A tryptophan on one of the target's helices is the most distinctive residue of this site, where it sits among other hydrophobic side chains with a β-strand nearby. The target is an SRPBCC family protein from *Pediococcus argentinicus*, possibly a single domain of it, and the binder is an 87-residue minibinder. All structures and binding outcomes described here come from computation, and none has been measured.

Target sequence: MQKTLHFSKIINAPIDELFNRVADMKNYHEWLPNSNAFGGTKDIEPYPVQLGTKYLDYGPSGQRPGEVNFFVPNKKIGFNHSMDISQMGLNIKTDIQIDYTFEETNKGVKVSRTLIMTINSPISSYWGLPFVMGAFVKENFRLMGALKKFSEQ

Starting binder sequence: DKLEKAKIELIDDVILVFMLREYKKYKRENGDDDAKFTVIDDDGVPFDLDDDDDDDDAAYNEKLKYVDENSDELLKEYIIMMLKYFS

The binder's first helix lies along the target's helical surface from I123 to F141, and its second helix meets that tryptophan, W127. A binder strand pairs with the target's strand at T4, H6 and S8. Each step mutates the parent, meaning the best design so far, and is compared with it.

## Step 1: I15D

Think of I15D as a predicted downgrade to binding. In the binder's first helix, I15 rests against the target's L129, P130 and M133. Aspartate keeps these neighbours and adds a salt bridge to the target's K3, but that probably does not repay the cost of stripping water from a charge in so hydrophobic a setting. The parent keeps isoleucine.

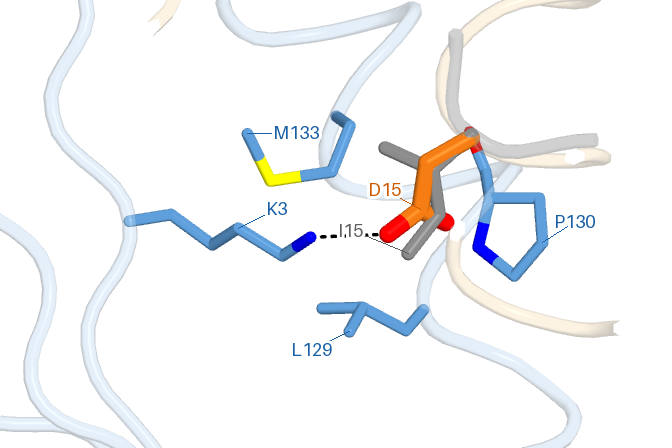
I15D beside the target's K3, L129, P130 and M133, with the old side chain in gray, the new one in orange and target residues in blue. Throughout, dashed lines are the polar contacts of just the one model drawn; the discussion ignores those that don't recur across predictions.

## Step 2: Y26K

Against the parent, Y26K is computed to bind more weakly. Y26, further along the first helix, touches the target's F7 and F141 and hydrogen-bonds to its K9. Lysine retains F141 but trades the other two for the target's K138. Losing an aromatic ring and bringing like charges together may both contribute, and the mutation is dropped.

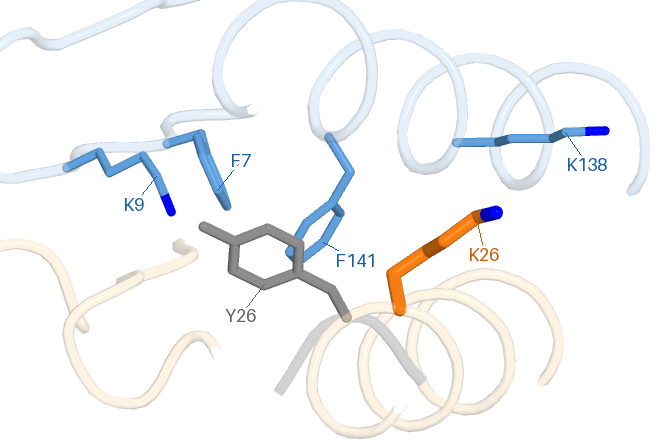
Y26K with the target's F7, K9, K138 and F141.

## Step 3: Y23R

From what the model says, Y23R likely diminishes binding. Both side chains at this first-helix position lie against the target's F141, so the contacts alone do not explain the loss. A neutral ring may simply suit the phenylalanine better than a flexible, charged chain does. Tyrosine stays.

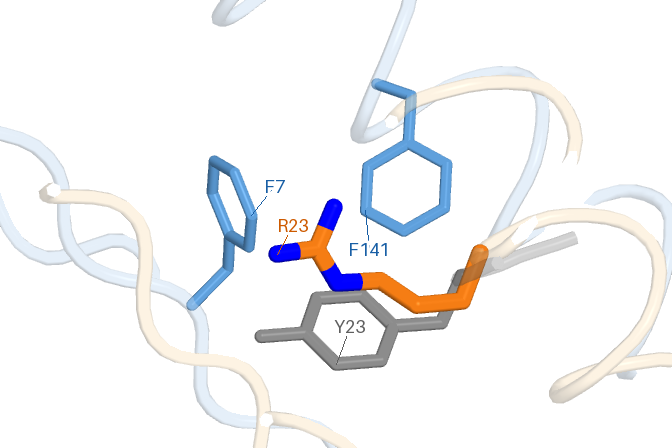
Y23R near the target's F7 and F141.

## Step 4: Y78Q

Y78Q amounts to a large downgrade in predicted binding. From the binder's second helix, Y78 hydrogen-bonds to the backbone of the target's W127 and covers P130 and F131. Glutamine only grazes W127. The binder's F86 also loses W127, while its Y85 picks up the target's M88. A polar side chain appears to seat this helix poorly on the hydrophobic patch, and the parent is retained.

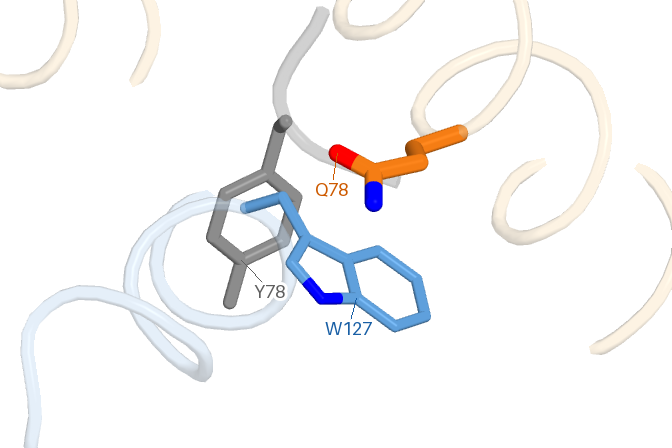
Y78Q near the target's W127, with the old binder laid onto the new pose.

## Step 5: K36R and F86L

K36R with F86L is computed to be equivalent to the parent in binding. Position 36, in the binder's strand, bonds to the target's S8 through the backbone, which arginine does as well as lysine. In the second helix, F86 leans on the target's W127, whereas leucine hardly reaches it. That contact seems dispensable, though the paired change leaves some doubt. Neither mutation is kept.

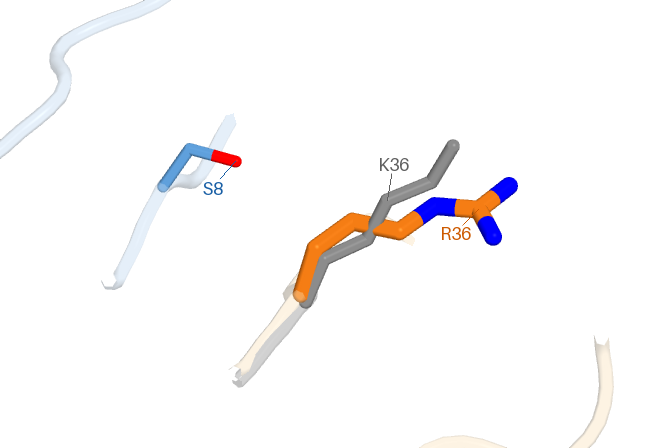
K36R opposite the target's S8.

## Step 6: V39Y

The model indicates that V39Y likely enhances binding. V39, in the binder's strand, touches only the target's L5. Tyrosine keeps L5, extends to M133, and both lies along and hydrogen-bonds to K3. Elsewhere, the binder's F18 gains the target's G134, D42 forms a salt bridge with K3, and M81 meets W127.

The ring plausibly fills space between the target's strand and helix, while its hydroxyl suits the polar rim. This design becomes the parent.

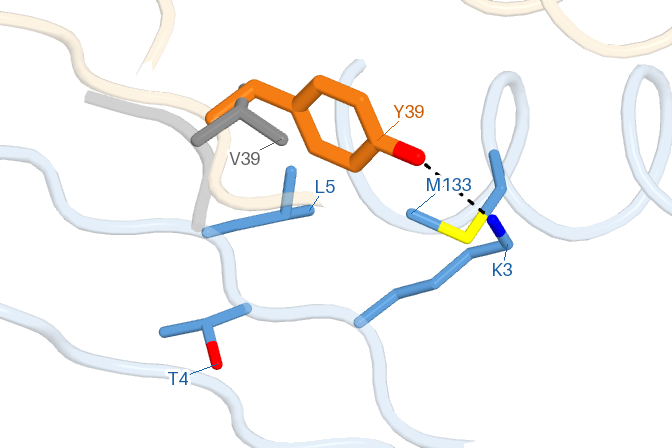
V39Y among the target's K3, T4, L5 and M133.

## Step 7: D1N

Think of D1N as neutral for predicted binding. The binder's first residue makes no lasting contact with the target as either aspartate or asparagine, so removing its side-chain charge has little to disturb in this parent. The mutation is not adopted.

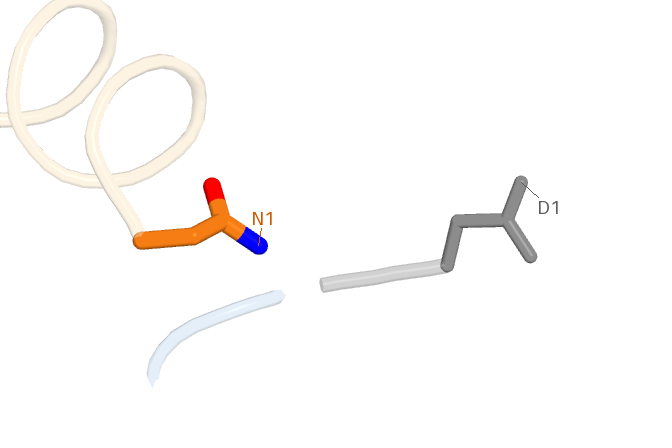
D1N, with the old binder laid onto the new pose and no target residue close enough to be drawn.

## Step 8: M81L

Compared with the parent, M81L gives equivalent modelled binding. M81 in the second helix touches the target's W127, and the shorter, branched leucine has no persistent contact. Other binder residues also surround the tryptophan, which may be why this loss is tolerated. The parent is unchanged.

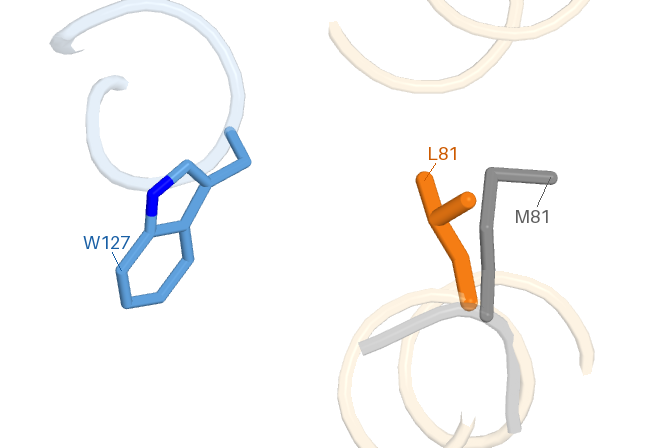
M81L beside the target's W127.

## Step 9: I8L

According to the model, I8L likely has no effect on binding. Near the start of the first helix, either isomer rests on the target's I123 and Y126, and contacts shift modestly around the binder's D42, Y78 and M82. Side-chain branching seems to matter little here, and isoleucine remains.

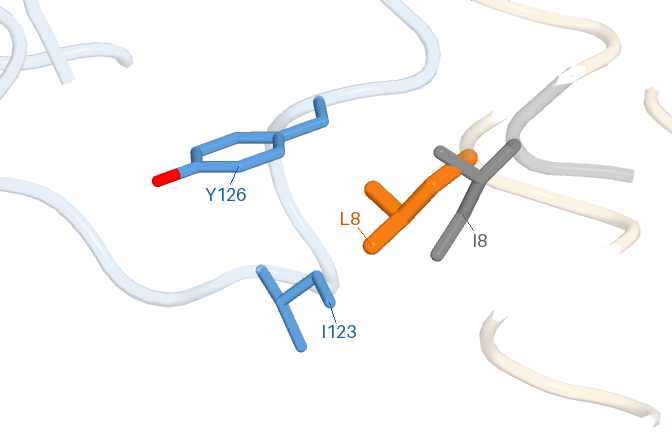
I8L against the target's I123 and Y126.

## Step 10: Y78I

Y78I can be read as a neutral mutation for predicted binding. Isoleucine keeps the target's F131 but gives up P130 and the hydrogen bond to the W127 backbone, and the binder's I8 loses I123. Set beside glutamine in step 4, this suggests that hydrophobic character matters more at position 78 than the hydroxyl does, although the two steps have different parents. Tyrosine is retained.

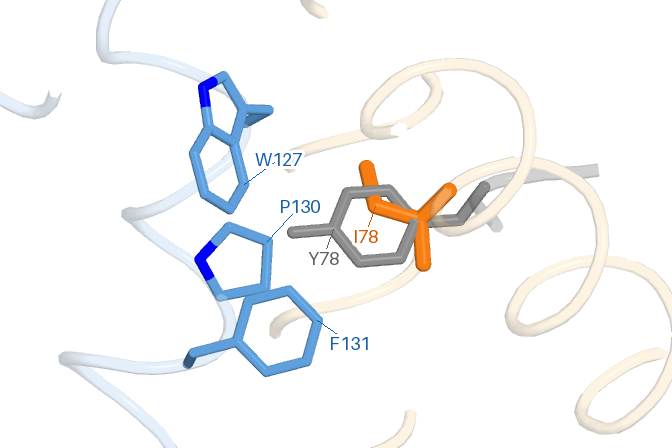
Y78I with the target's W127, P130 and F131.

## Step 11: K36R

K36R alone, set against the parent, is equivalent in computed binding. The backbone hydrogen bond to the target's S8 persists, as in step 5. Strand pairing uses main-chain atoms, so exchanging one long basic side chain for another would be expected to change little. The parent stands.

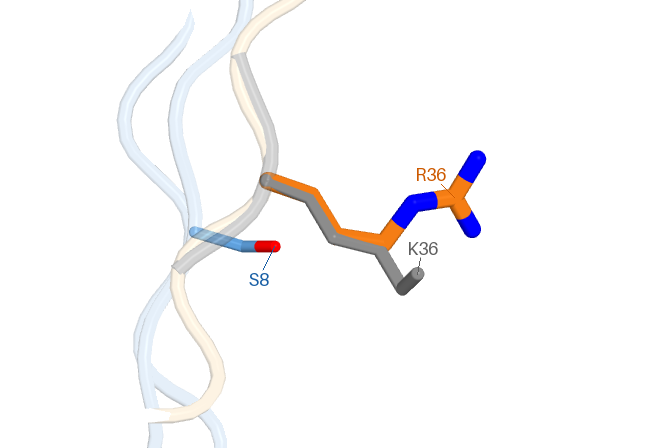
K36R across from the target's S8.

## Step 12: I40T

From what the model says, I40T likely leaves binding as it is. I40, in the binder's strand, meets the target's T4 through both a backbone hydrogen bond and packing. Threonine keeps only the bond. Being β-branched, it also suits a strand, and the lost packing appears minor. It is not carried forward.

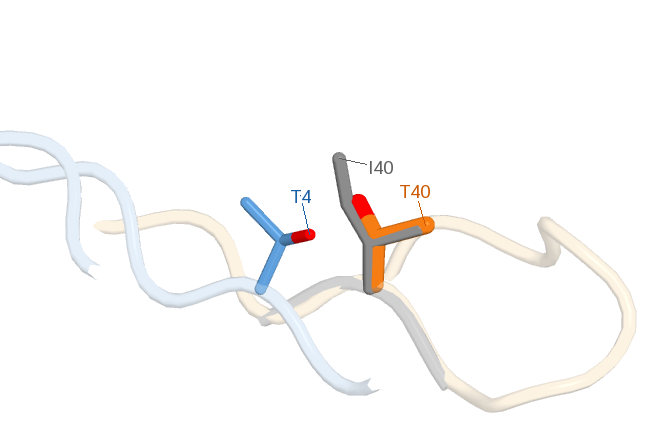
I40T next to the target's T4.

## Step 13: E22F

Think of E22F as a setback for predicted binding. E22, in the first helix, lies against the target's V137, K138 and F141, whereas phenylalanine touches only G134. The binder's F18, M19 and Y26 lose G134, L5 and F7 respectively, although A35 gains F141. The rigid ring seems to unsettle the helix's fit, and it removes a negative charge near K138. Glutamate stays.

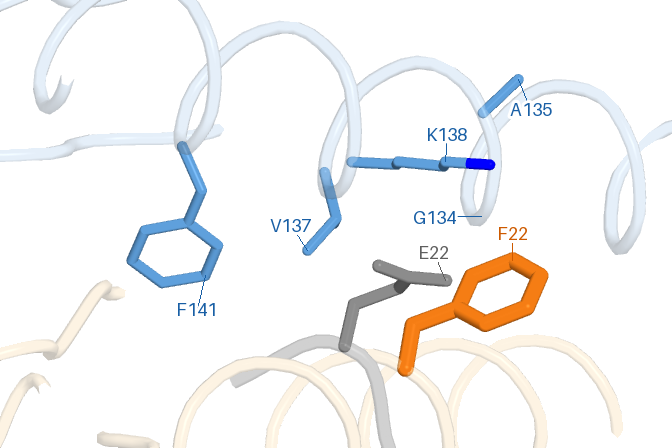
E22F along the target's G134, A135, V137, K138 and F141.

## Step 14: D32F

D32F versus the parent comes out equivalent in modelled binding. D32, in a binder loop, forms a salt bridge with the target's K9, while phenylalanine finds no stable partner. Salt bridges exposed to water often contribute little, which may be the case here. The mutation is set aside.

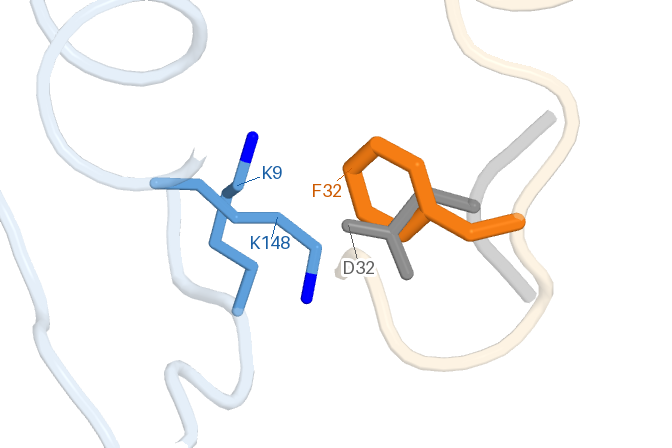
D32F near the target's K9 and K148.

## Step 15: I11V and D42Y

The model suggests that I11V with D42Y likely diminishes binding. I11, in the first helix, spans the target's Y126, W127 and P130, but the smaller valine reaches only Y126. In the loop after the binder's strand, D42 touches the target's M1, bonds to the Q2 backbone and forms a salt bridge with K3; tyrosine keeps only M1. The binder's Y78 and M82 also lose F131, though Y78 gains packing on W127. Either mutation could be responsible, and both are dropped.

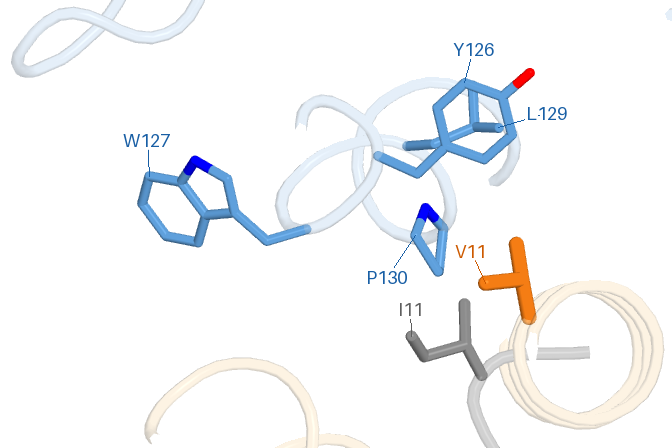
I11V facing the target's Y126, W127, L129 and P130.

## Step 16: N30T and M81E

Think of N30T with M81E as a predicted upgrade to binding. N30, in the first helix, merely brushes the target's G145, and threonine makes no lasting contact. Glutamate at 81 lies against the target's W127, as methionine does. The binder's D1 now touches P122 and hydrogen-bonds to the backbone of I123 and S124, while its M19 loses L5 and its M82 loses F131.

The newly engaged N-terminus may account for the gain, but the contacts at the mutated positions do not explain it, and neither mutation can be credited alone. Both pass into the new parent.

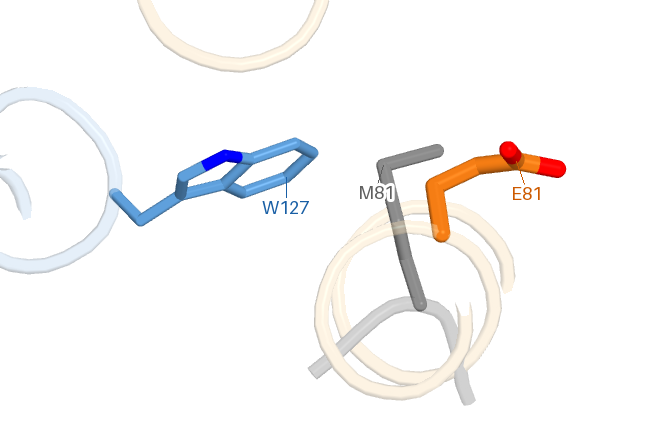
M81E beside the target's W127.

## Step 17: D42S

Relative to the parent, D42S is equivalent in predicted binding. Serine preserves the hydrogen bond to the backbone of the target's Q2 and replaces the salt bridge to K3 with a hydrogen bond. It gives up packing on M1 and K3 and a hydrogen bond to Y126. A small polar residue thus seems sufficient in this loop, even without a charge. The parent keeps aspartate.

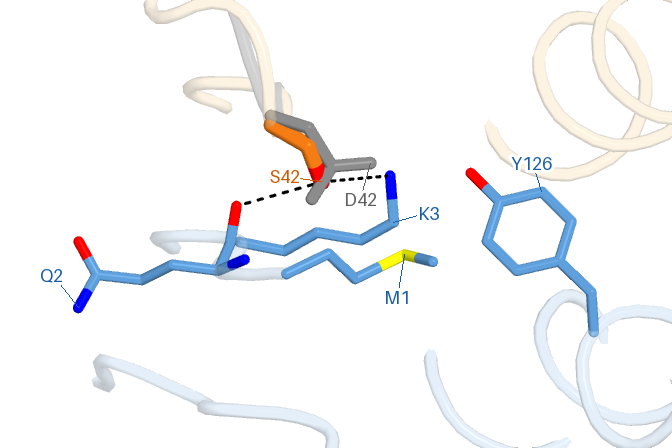
D42S with the target's M1, Q2, K3 and Y126.

## Step 18: I15D and A58D

From what the model says, I15D with A58D likely weakens binding. Aspartate at 15 again pairs with the target's K3, but now keeps only P130 of isoleucine's hydrophobic partners, and the binder's D1 loses its hold on P122, I123 and S124. Loop position 58 has no persistent target contact in either form. Given step 1, I15D is the likelier cause. Neither mutation is kept.

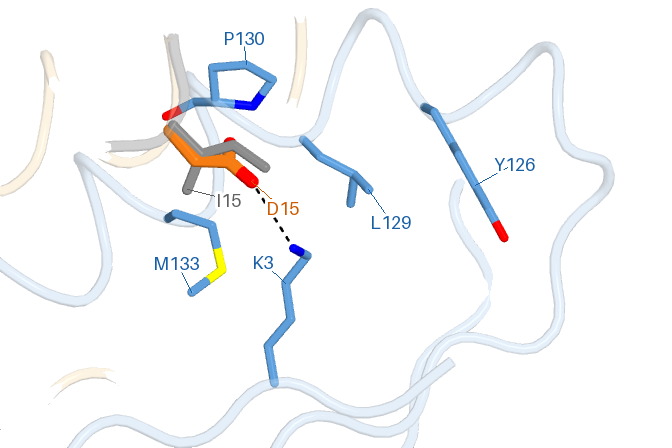
I15D among the target's K3, Y126, L129, P130 and M133.

## The resulting design

The best design is that of step 16, carrying N30T, V39Y and M81E. It is predicted to bind far better than the starting design, and its interface is modelled with confidence.

Final binder sequence: DKLEKAKIELIDDVILVFMLREYKKYKRETGDDDAKFTYIDDDGVPFDLDDDDDDDDAAYNEKLKYVDENSDELLKEYIIEMLKYFS

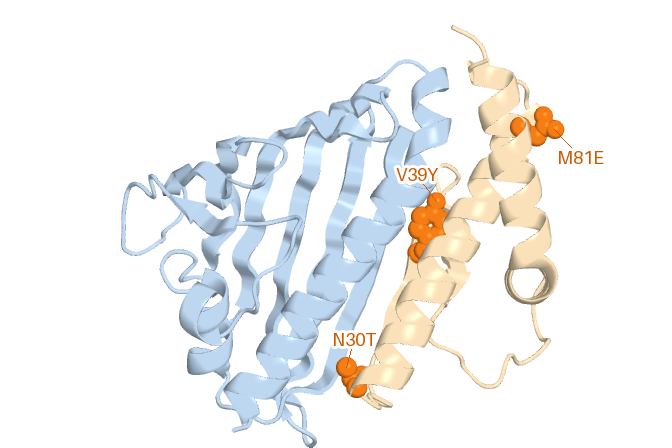
The whole final complex, with the target in pale blue, the binder in pale orange and the side chains that differ from the start as orange spheres.

## What the target wants

The predictions favor hydrophobic cover over the target's helical surface. Binder position 15 suits isoleucine against L129, P130 and M133, and position 78 suits tyrosine or isoleucine against F131. Tyrosines at 23 and 26 are preferred to basic residues beside the target's F141, and glutamate at 22 is preferred to phenylalanine near K138. Isoleucine at 11 is the cautious choice, though it is never tested alone.

Along the binder's strand, the predictions favor backbone pairing with the target's T4, H6 and S8, together with a tyrosine at 39 that reaches K3, L5 and M133. T30 and E81 are supported only as a pair. Binder positions 8, 32, 36 and 40 tolerate the substitutions tried, and 42 accepts aspartate or serine.

The changes to avoid, on these predictions, are a charge at 15 even when it gains a salt bridge, polar glutamine at 78, positive charges in place of the tyrosines at 23 and 26, and a bulky ring at 22.